Designing a minibinder against a Bradyrhizobium HEPN AbiU2-like protein

W56, the only tryptophan at this site, sits in a helix of the target, a HEPN AbiU2-like domain-containing protein from Bradyrhizobium. Around it lie helical residues such as N31, M49 and I142, and a loop that includes S139.

Target sequence: MSAQIVREVAKEAFADAVEMLAIIETLEAGNEPAVIAAVNSARTGAVAMYVTAALWSRLLVIVTRAYAASRPGDRHAQHAFDLLGDPVVRSEIEKTGHPSTLTEAIALWMQCRGDHRRQSIHDYRDKQIAHWGTQKHTSPVINDIFAVTRATATALERLAQGTGIVTLSLNSQLVDYRDAANRFWRAQ

Starting binder, 64 residues: MSLEDKLELVANNDTIIDIDIEEIDDGNEAFTVEVEDSNGHLYDVVFLENGDRAWLVDIRRKDD

Predicted complex (target, then binder):
């Protein structure tokens, strides 16, 4: 049933949004001057570099796949937003959800989807996967990656809250996470 | 943390061969640092810089 698919995808999308923001917090904590100095002094730089690159790779995968075109069986956030375009499906979700929150989620999603910075990130991720490509694409601006990721996560939060499947906020899931990330990097 | 500090992190492990610089827009640059490991294999480390901080964002293996 399409409404149930929307709810299930929205729940998974909320988990992805938490992971997106957790990765950002980890990357930011690991880029603090005191942590970098500790890593250099301890000579753990090779491990730190590969961990950091792996986290960036995972982040770009999660962000870009959220917008992947819908196909039968797809669990991407775009699929849920496409199904919400059917007024029958949307009406069913609204019975147990929050119509104004769903409207907000859809508006945020469309804004993010049309954002040229998102396309820039998508093209960069495609180049990472298909290093066999014949064209060089301009690297994205680092603050754009952060901005697009945070905007995507907010849209996914609103989607999940709007369906009623999740009552939590991203902030509640990530309270104290930055301190934990700092402790993680300092254990070097 | 500056790009120079990040390059020291790379150099502590392997040999930096070359650095290619791409200007993205005002105050934002990409640095592709070509590195040779102890086995002679080449790879790139990519940093994005926004004027005051550099961020390691990718490590790419190169075809021989």
């Amino acid at each position: 049933m399409s409404a149930q698919i929307v709810r299930e995808v929205a729940k998974e999308a909320f988990a992805d949004a938490v992971e997106m923001l957790a990765i950002i917090e980890t990357l930011e904590a690991g880029n603090e001057p005191a942590v970098i100095a500790a890593v250099n002094s301890a000579r753990t730089g090779a491990v730190a570099m590969y961990v950091t690159a792996a986290l960036w790779s995972r982040l770009l995968v999660i962000v870009t796949r959220a917008y992947a075109a819908s196909r039968p069986g797809d669990r991407h956030a775009q699929h849920a937003f496409d199904l919400l375009g059917d007024p029958v499906v949307r009406s069913e979700i609204e019975k147990t959800g929050h119509p104004s929150t769903l409207t907000e989620a859809i508006a945020l999603w469309m804004q993010c989807r049309g954002d040229h910075r998102r396309q820039s990130i998508h093209d960069y991720r495609d180049k990472q996967i298909a290093h066999w490509g014949t064209q060089k694409h301009t690297s994205p601006v680092i603050n754009d990656i952060f901005a697009v990721t945070r905007a995507t996560a907010t849209a996914l939060e609103r989607l999940a809250q709007g369906t009623g499947i999740v009552t939590l906020s991203l902030n509640s899931q990530l309270v104290d996470y930055r301190d934990a990330a700092n402790r993680f990097w300092r254990a070097q | 943390m500056s790009l120079e500090d990040k390059l020291e992190l790379v150099a502590n492990n392997d040999t930096i061969i070359d650095i290619d610089i791409e200007e993205i827009d005002d105050g934002n640059e990409a640095f592709t640092v070509e590195v040779e490991d102890s086995n002679g294999h080449l790879y790139d480390v990519v940093f994005l810089e926004n004027g005051d901080r550099a961020w390691l964002v990718d490590i790419r293996r190169k075809d021989d």

Nothing here is measured in a lab: the structures are predicted, and every effect is judged by computation. Each trial mutates the template, the best design so far. Mutated positions always belong to the binder.

Trial 1. Problem: What follows from N to D at position 12, N to D at 50, A to V at 54 and R to Y at 60? N12 and R60 graze the target, N50 meets target I142 and N143, and the backbone of A54 bonds to target N31. Solution: The set is predicted to be tolerated, and the template stays. D50 and V54 keep those partners, D12 pairs with target R43, and Y60 reaches target H131 and W132. Binder E22 loses its hydrogen bonds to target S139, perhaps offsetting the gains.

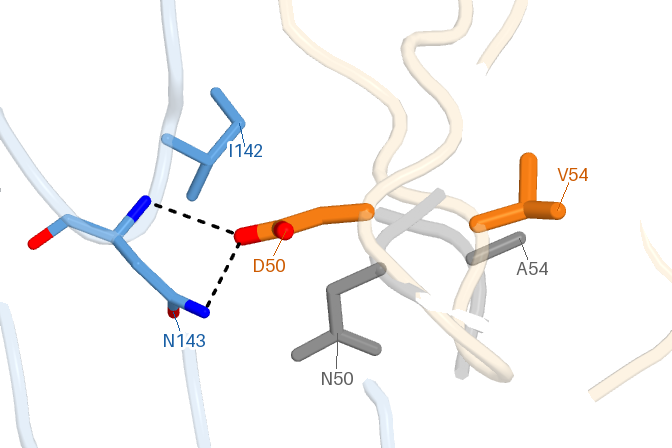
N to D at position 50 and A to V at 54 beside target I142 and N143, with old side chains gray, new ones orange and target residues blue. In every panel, a dashed line is a polar contact in that particular model; the description keeps to bonds found in a majority of the models.

Trial 2. Problem: How does the binder take E to H at position 8, I to V at 24, D to S at 25 and L to I at 48? E8 has no steady partner and D25 skims target V141, while I24 rests against target S139 and V141, and L48 against target I142. Solution: These mutations are expected to hurt. No reliable placement emerges, though reshaping two hydrophobic contacts may loosen the fit.

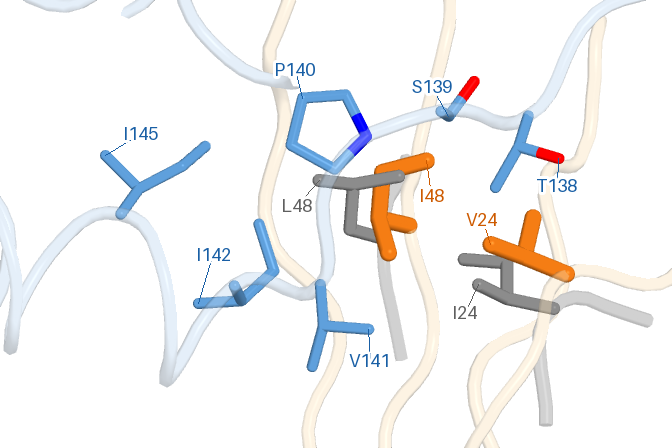
I to V at position 24 and L to I at 48, with target S139, V141 and I142.

Trial 3. Problem: What about K to E at position 6, L to K at 9, N to D at 50 and R to D at 53? K6 hydrogen-bonds to target N31, L9 covers target G45 and M49, N50 meets target I142 and N143, and R53 brushes target N31 and E32. Solution: The prediction is severely damaging, with the binder's position uncertain. D50 was tolerated earlier, so suspicion falls on the two charge reversals and the lysine facing a nonpolar patch.

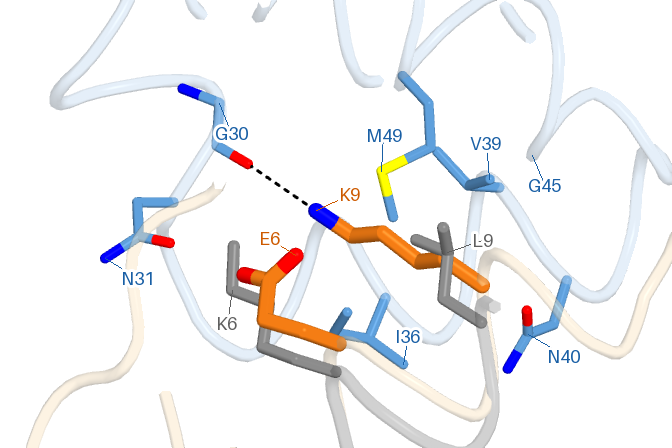
L to K at position 9 and K to E at 6, with target N31, G45 and M49.

Trial 4. Problem: Where do I to L at position 24, A to S at 30, N to H at 50 and R to M at 60 lead? I24 and N50 contact target S139, V141, I142 and N143 between them; A30 and R60 only graze target S139 and Y124, respectively. Solution: Together they are predicted to be damaging. Without a dependable model of the complex, the cause stays open.

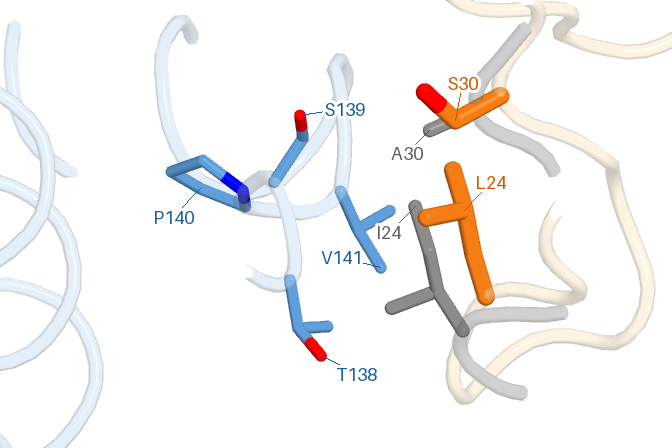
I to L at position 24 and A to S at 30, with target T138 through V141.

Trial 5. Problem: What does E to D at position 8 do alone? E8, in the binder's helix, holds no lasting target contact. Solution: It is expected to make little difference and is not kept. D8 just reaches target N40, suggesting a peripheral position where either acid serves.

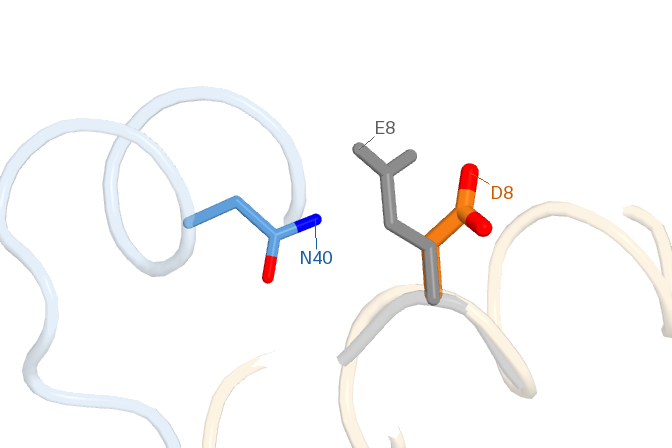
E to D at position 8, near target N40.

Trial 6. Problem: And L to S at position 48? L48, on the binder's third strand, lies against target I142. Solution: This single mutation is expected to hurt badly. The binder cannot be placed with confidence, probably because small, polar serine cannot cover that hydrophobic side chain.

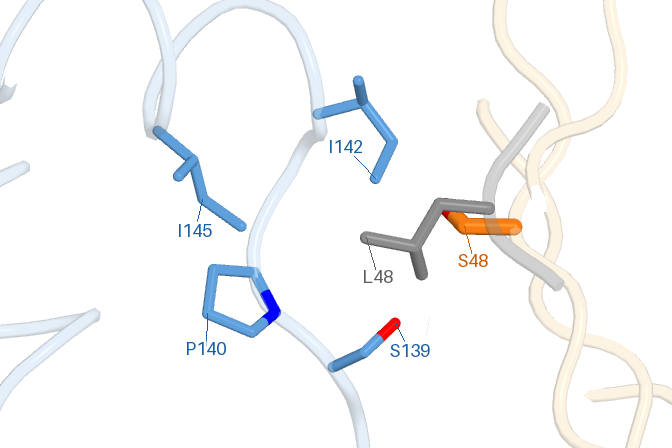
L to S at position 48, with target P140, I142 and I145.

Trial 7. Problem: What comes of N to Q at position 12, D to H at 25, A to N at 54 and L to V at 56? N12 and D25 touch the target lightly. The backbones of A54 and L56 bond to target N31 and W56, respectively, and L56 nestles among target M49, T52 and A53. Solution: Heavy damage is predicted, and the arrangement becomes unreliable. Shorter valine may underfill the leucine's niche, but this is not tested separately.

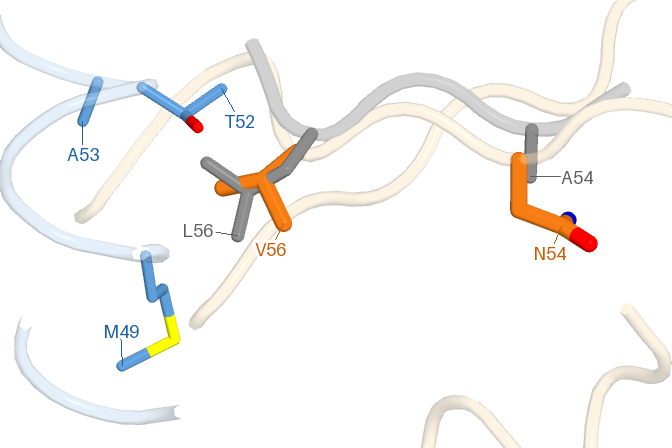
L to V at position 56 and A to N at 54, with target M49, T52 and A53.

Trial 8. Problem: How do N to H at position 12, D to S at 25, E to Q at 49 and N to S at 50 fare? N12 and D25 skim target N40 and V141, E49 has no regular partner, and N50 meets target I142 and N143. Solution: They are expected to help, and all enter the template. S50 keeps the hydrogen bond to target N143, while binder M1 gains a backbone bond with target N31 and binder D5 reaches target I36. Removing two acids might also contribute, but no mutation can be credited alone.

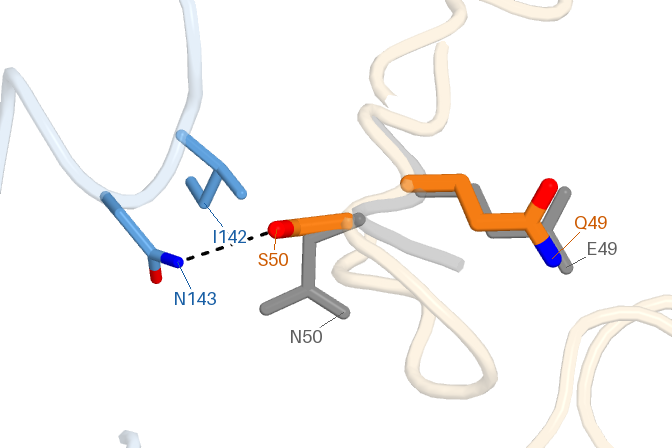
N to S at position 50 and E to Q at 49, with target I142 and N143.

Trial 9. Problem: What is the effect of R to F at position 53? In this template, R53 forms a salt bridge with target E32. Solution: The mutation is predicted to be highly damaging. F53 finds no steady partner, and binder M1 loses its hold on target N31. An uncharged ring cannot replace the ion pair, which likely steadies this edge.

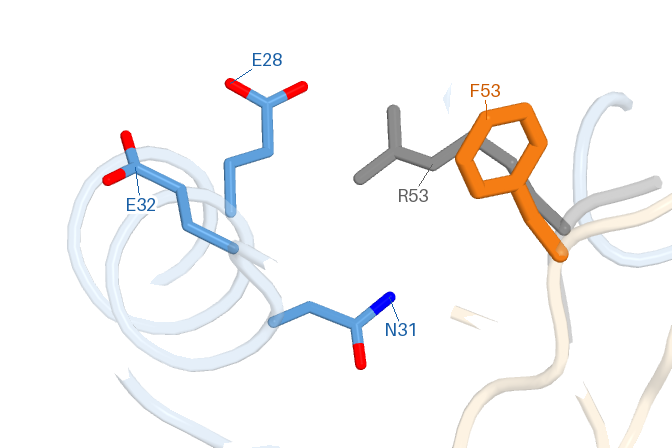
R to F at position 53, with target E28, N31 and E32.

Trial 10. Problem: What happens with L to H at position 48, where the leucine still sits against target I142? Solution: Histidine is expected to hurt greatly. It still touches target I142, but binder E22 loses a hydrogen bond to target S139, and binder D58 leaves target Q128. Taken with the serine result, this suggests that the spot needs nonpolar character as well as bulk.

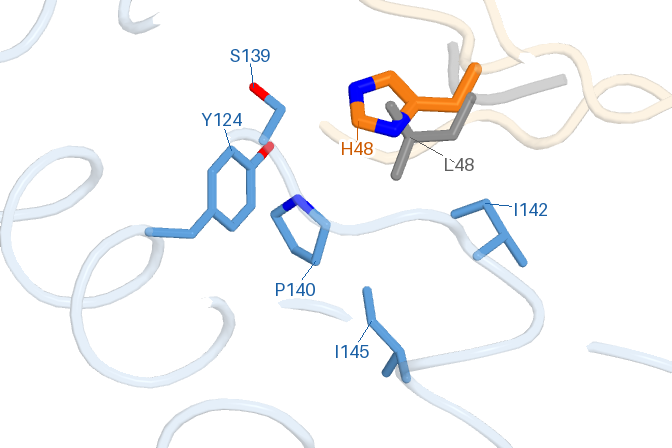
L to H at position 48, with target S139, I142 and I145.

Trial 11. Problem: What results from D to N at position 5, K to E at 6, N to I at 13 and A to V at 54? D5 leans on target I36, K6 and the A54 backbone bond to target N31, and N13 grazes target G45 and A46. Solution: The set is predicted to be very damaging, leaving no trustworthy complex. E6 also appeared in trial 3, making it a suspect, though an unproven one.

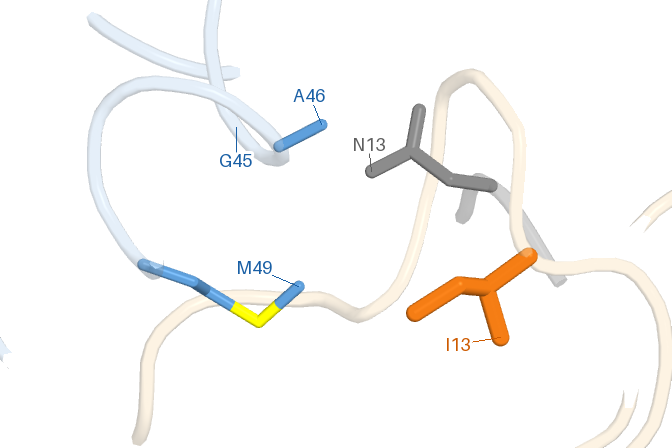
N to I at position 13, laid onto the earlier design's pose, with target G45, A46 and M49.

Trial 12. Problem: How about E to D at position 22, A to E at 30, S to E at 50 and R to Y at 60? E22 and S50 hydrogen-bond to target S139 and N143, respectively; A30 and R60 make only glancing contact. Solution: These are expected to hurt considerably, and the binding geometry is unresolved. A shorter side chain at 22 and a longer one at 50 could each disrupt a hydrogen bond.

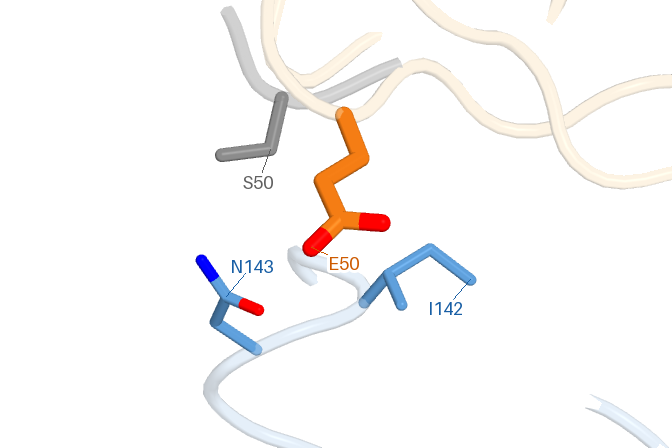
S to E at position 50, with target I142 and N143.

Trial 13. Problem: What does D to F at position 14 bring? D14 lies in a binder loop, without a steady target partner. Solution: It is predicted to be advantageous and joins the template. F14 settles against target M49, as does binder V45, and binder N13 gains a hydrogen bond to the backbone of target A46. The ring probably shields the greasy methionine as aspartate could not.

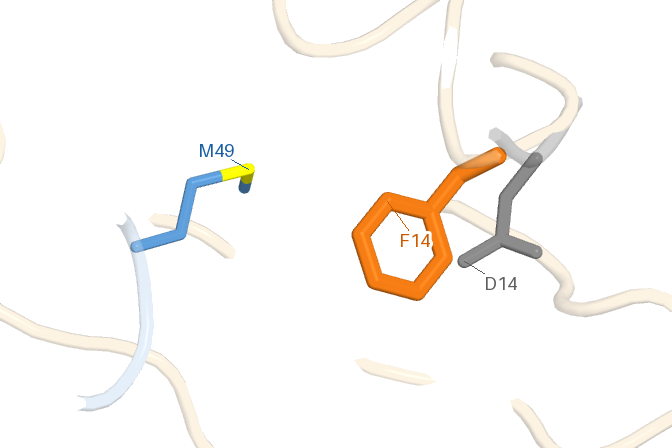
D to F at position 14, beside target M49.

Trial 14. Problem: What do S to T at position 2, D to E at 5, A to E at 30 and D to P at 63 do? S2 and D63 have no stable target contact, D5 leans on target I36, and A30 brushes target S139. Solution: The group is expected to help and is carried forward. E5 spans target P33 and I36, E30 hydrogen-bonds to target S139, and T2 and P63 stay clear. Glutamate's reach may explain the gain, although E30 was also present in trial 12.

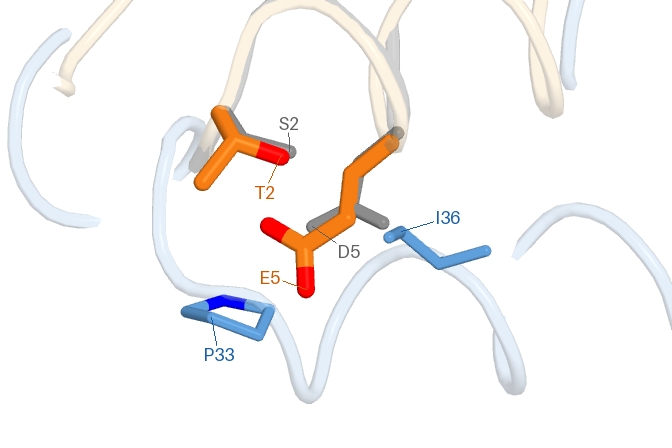
D to E at position 5 and S to T at 2, with target P33 and I36.

Trial 15. Problem: What follows N to Y at position 13, E to V at 30, L to Q at 48 and L to H at 56? N13 engages target G45 and A46, E30 bonds to target S139, L48 covers target I142, and L56 fits among target M49, T52 and A53. Solution: The damage is predicted to be large. Y13 and Q48 make new hydrogen bonds, but V30 cannot bond to target S139 and H56 loses target A53. Polar replacements for the two leucines plausibly cost more than the new bonds return.

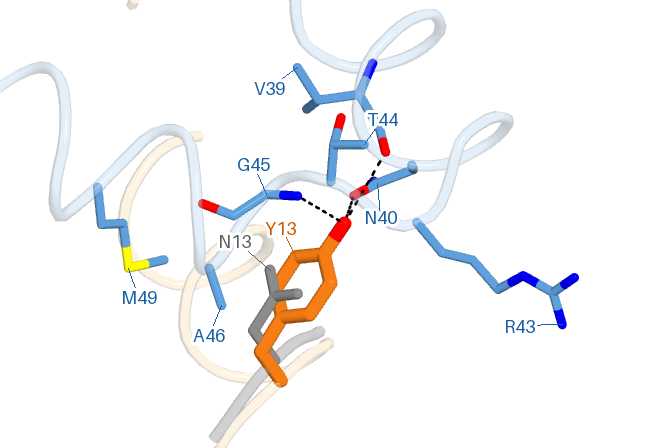
N to Y at position 13, with target V39, N40, R43, G45 and A46.

The best design is the template from trial 14, combining the mutations of trials 8, 13 and 14. Its interface is confidently modelled and predicted to be far better than the starting one.

Final binder: MTLEEKLELVAHNFTIIDIDIEEISDGNEEFTVEVEDSNGHLYDVVFLQSGDRAWLVDIRRKPD

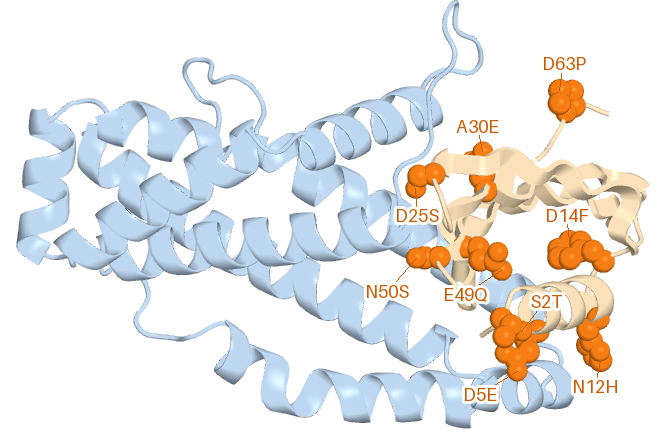
The final complex, with the target pale blue, the binder pale orange and the side chains that differ from the start as orange spheres.

The predictions favor a hydrophobic center. Binder L48 covers target I142, while binder L9, V10, F14 and L56 surround target M49. Binder W55, never mutated, lies against target W56, I142 and F146, and the backbones of binder residues 54 and 56 bond to target N31 and W56.

Around that center, the predictions favor polar side chains of suitable reach: binder K6 for target N31, binder S50 for target N143, and binder E22 and E30 for target K136 and S139, though these were only changed in groups. Arginine is favored over phenylalanine at binder position 53, near target E32. Avoid polar residues at binder position 48, be wary of glutamate at 6 and of replacing binder L56, and do not assume that extra contacts mean a better design.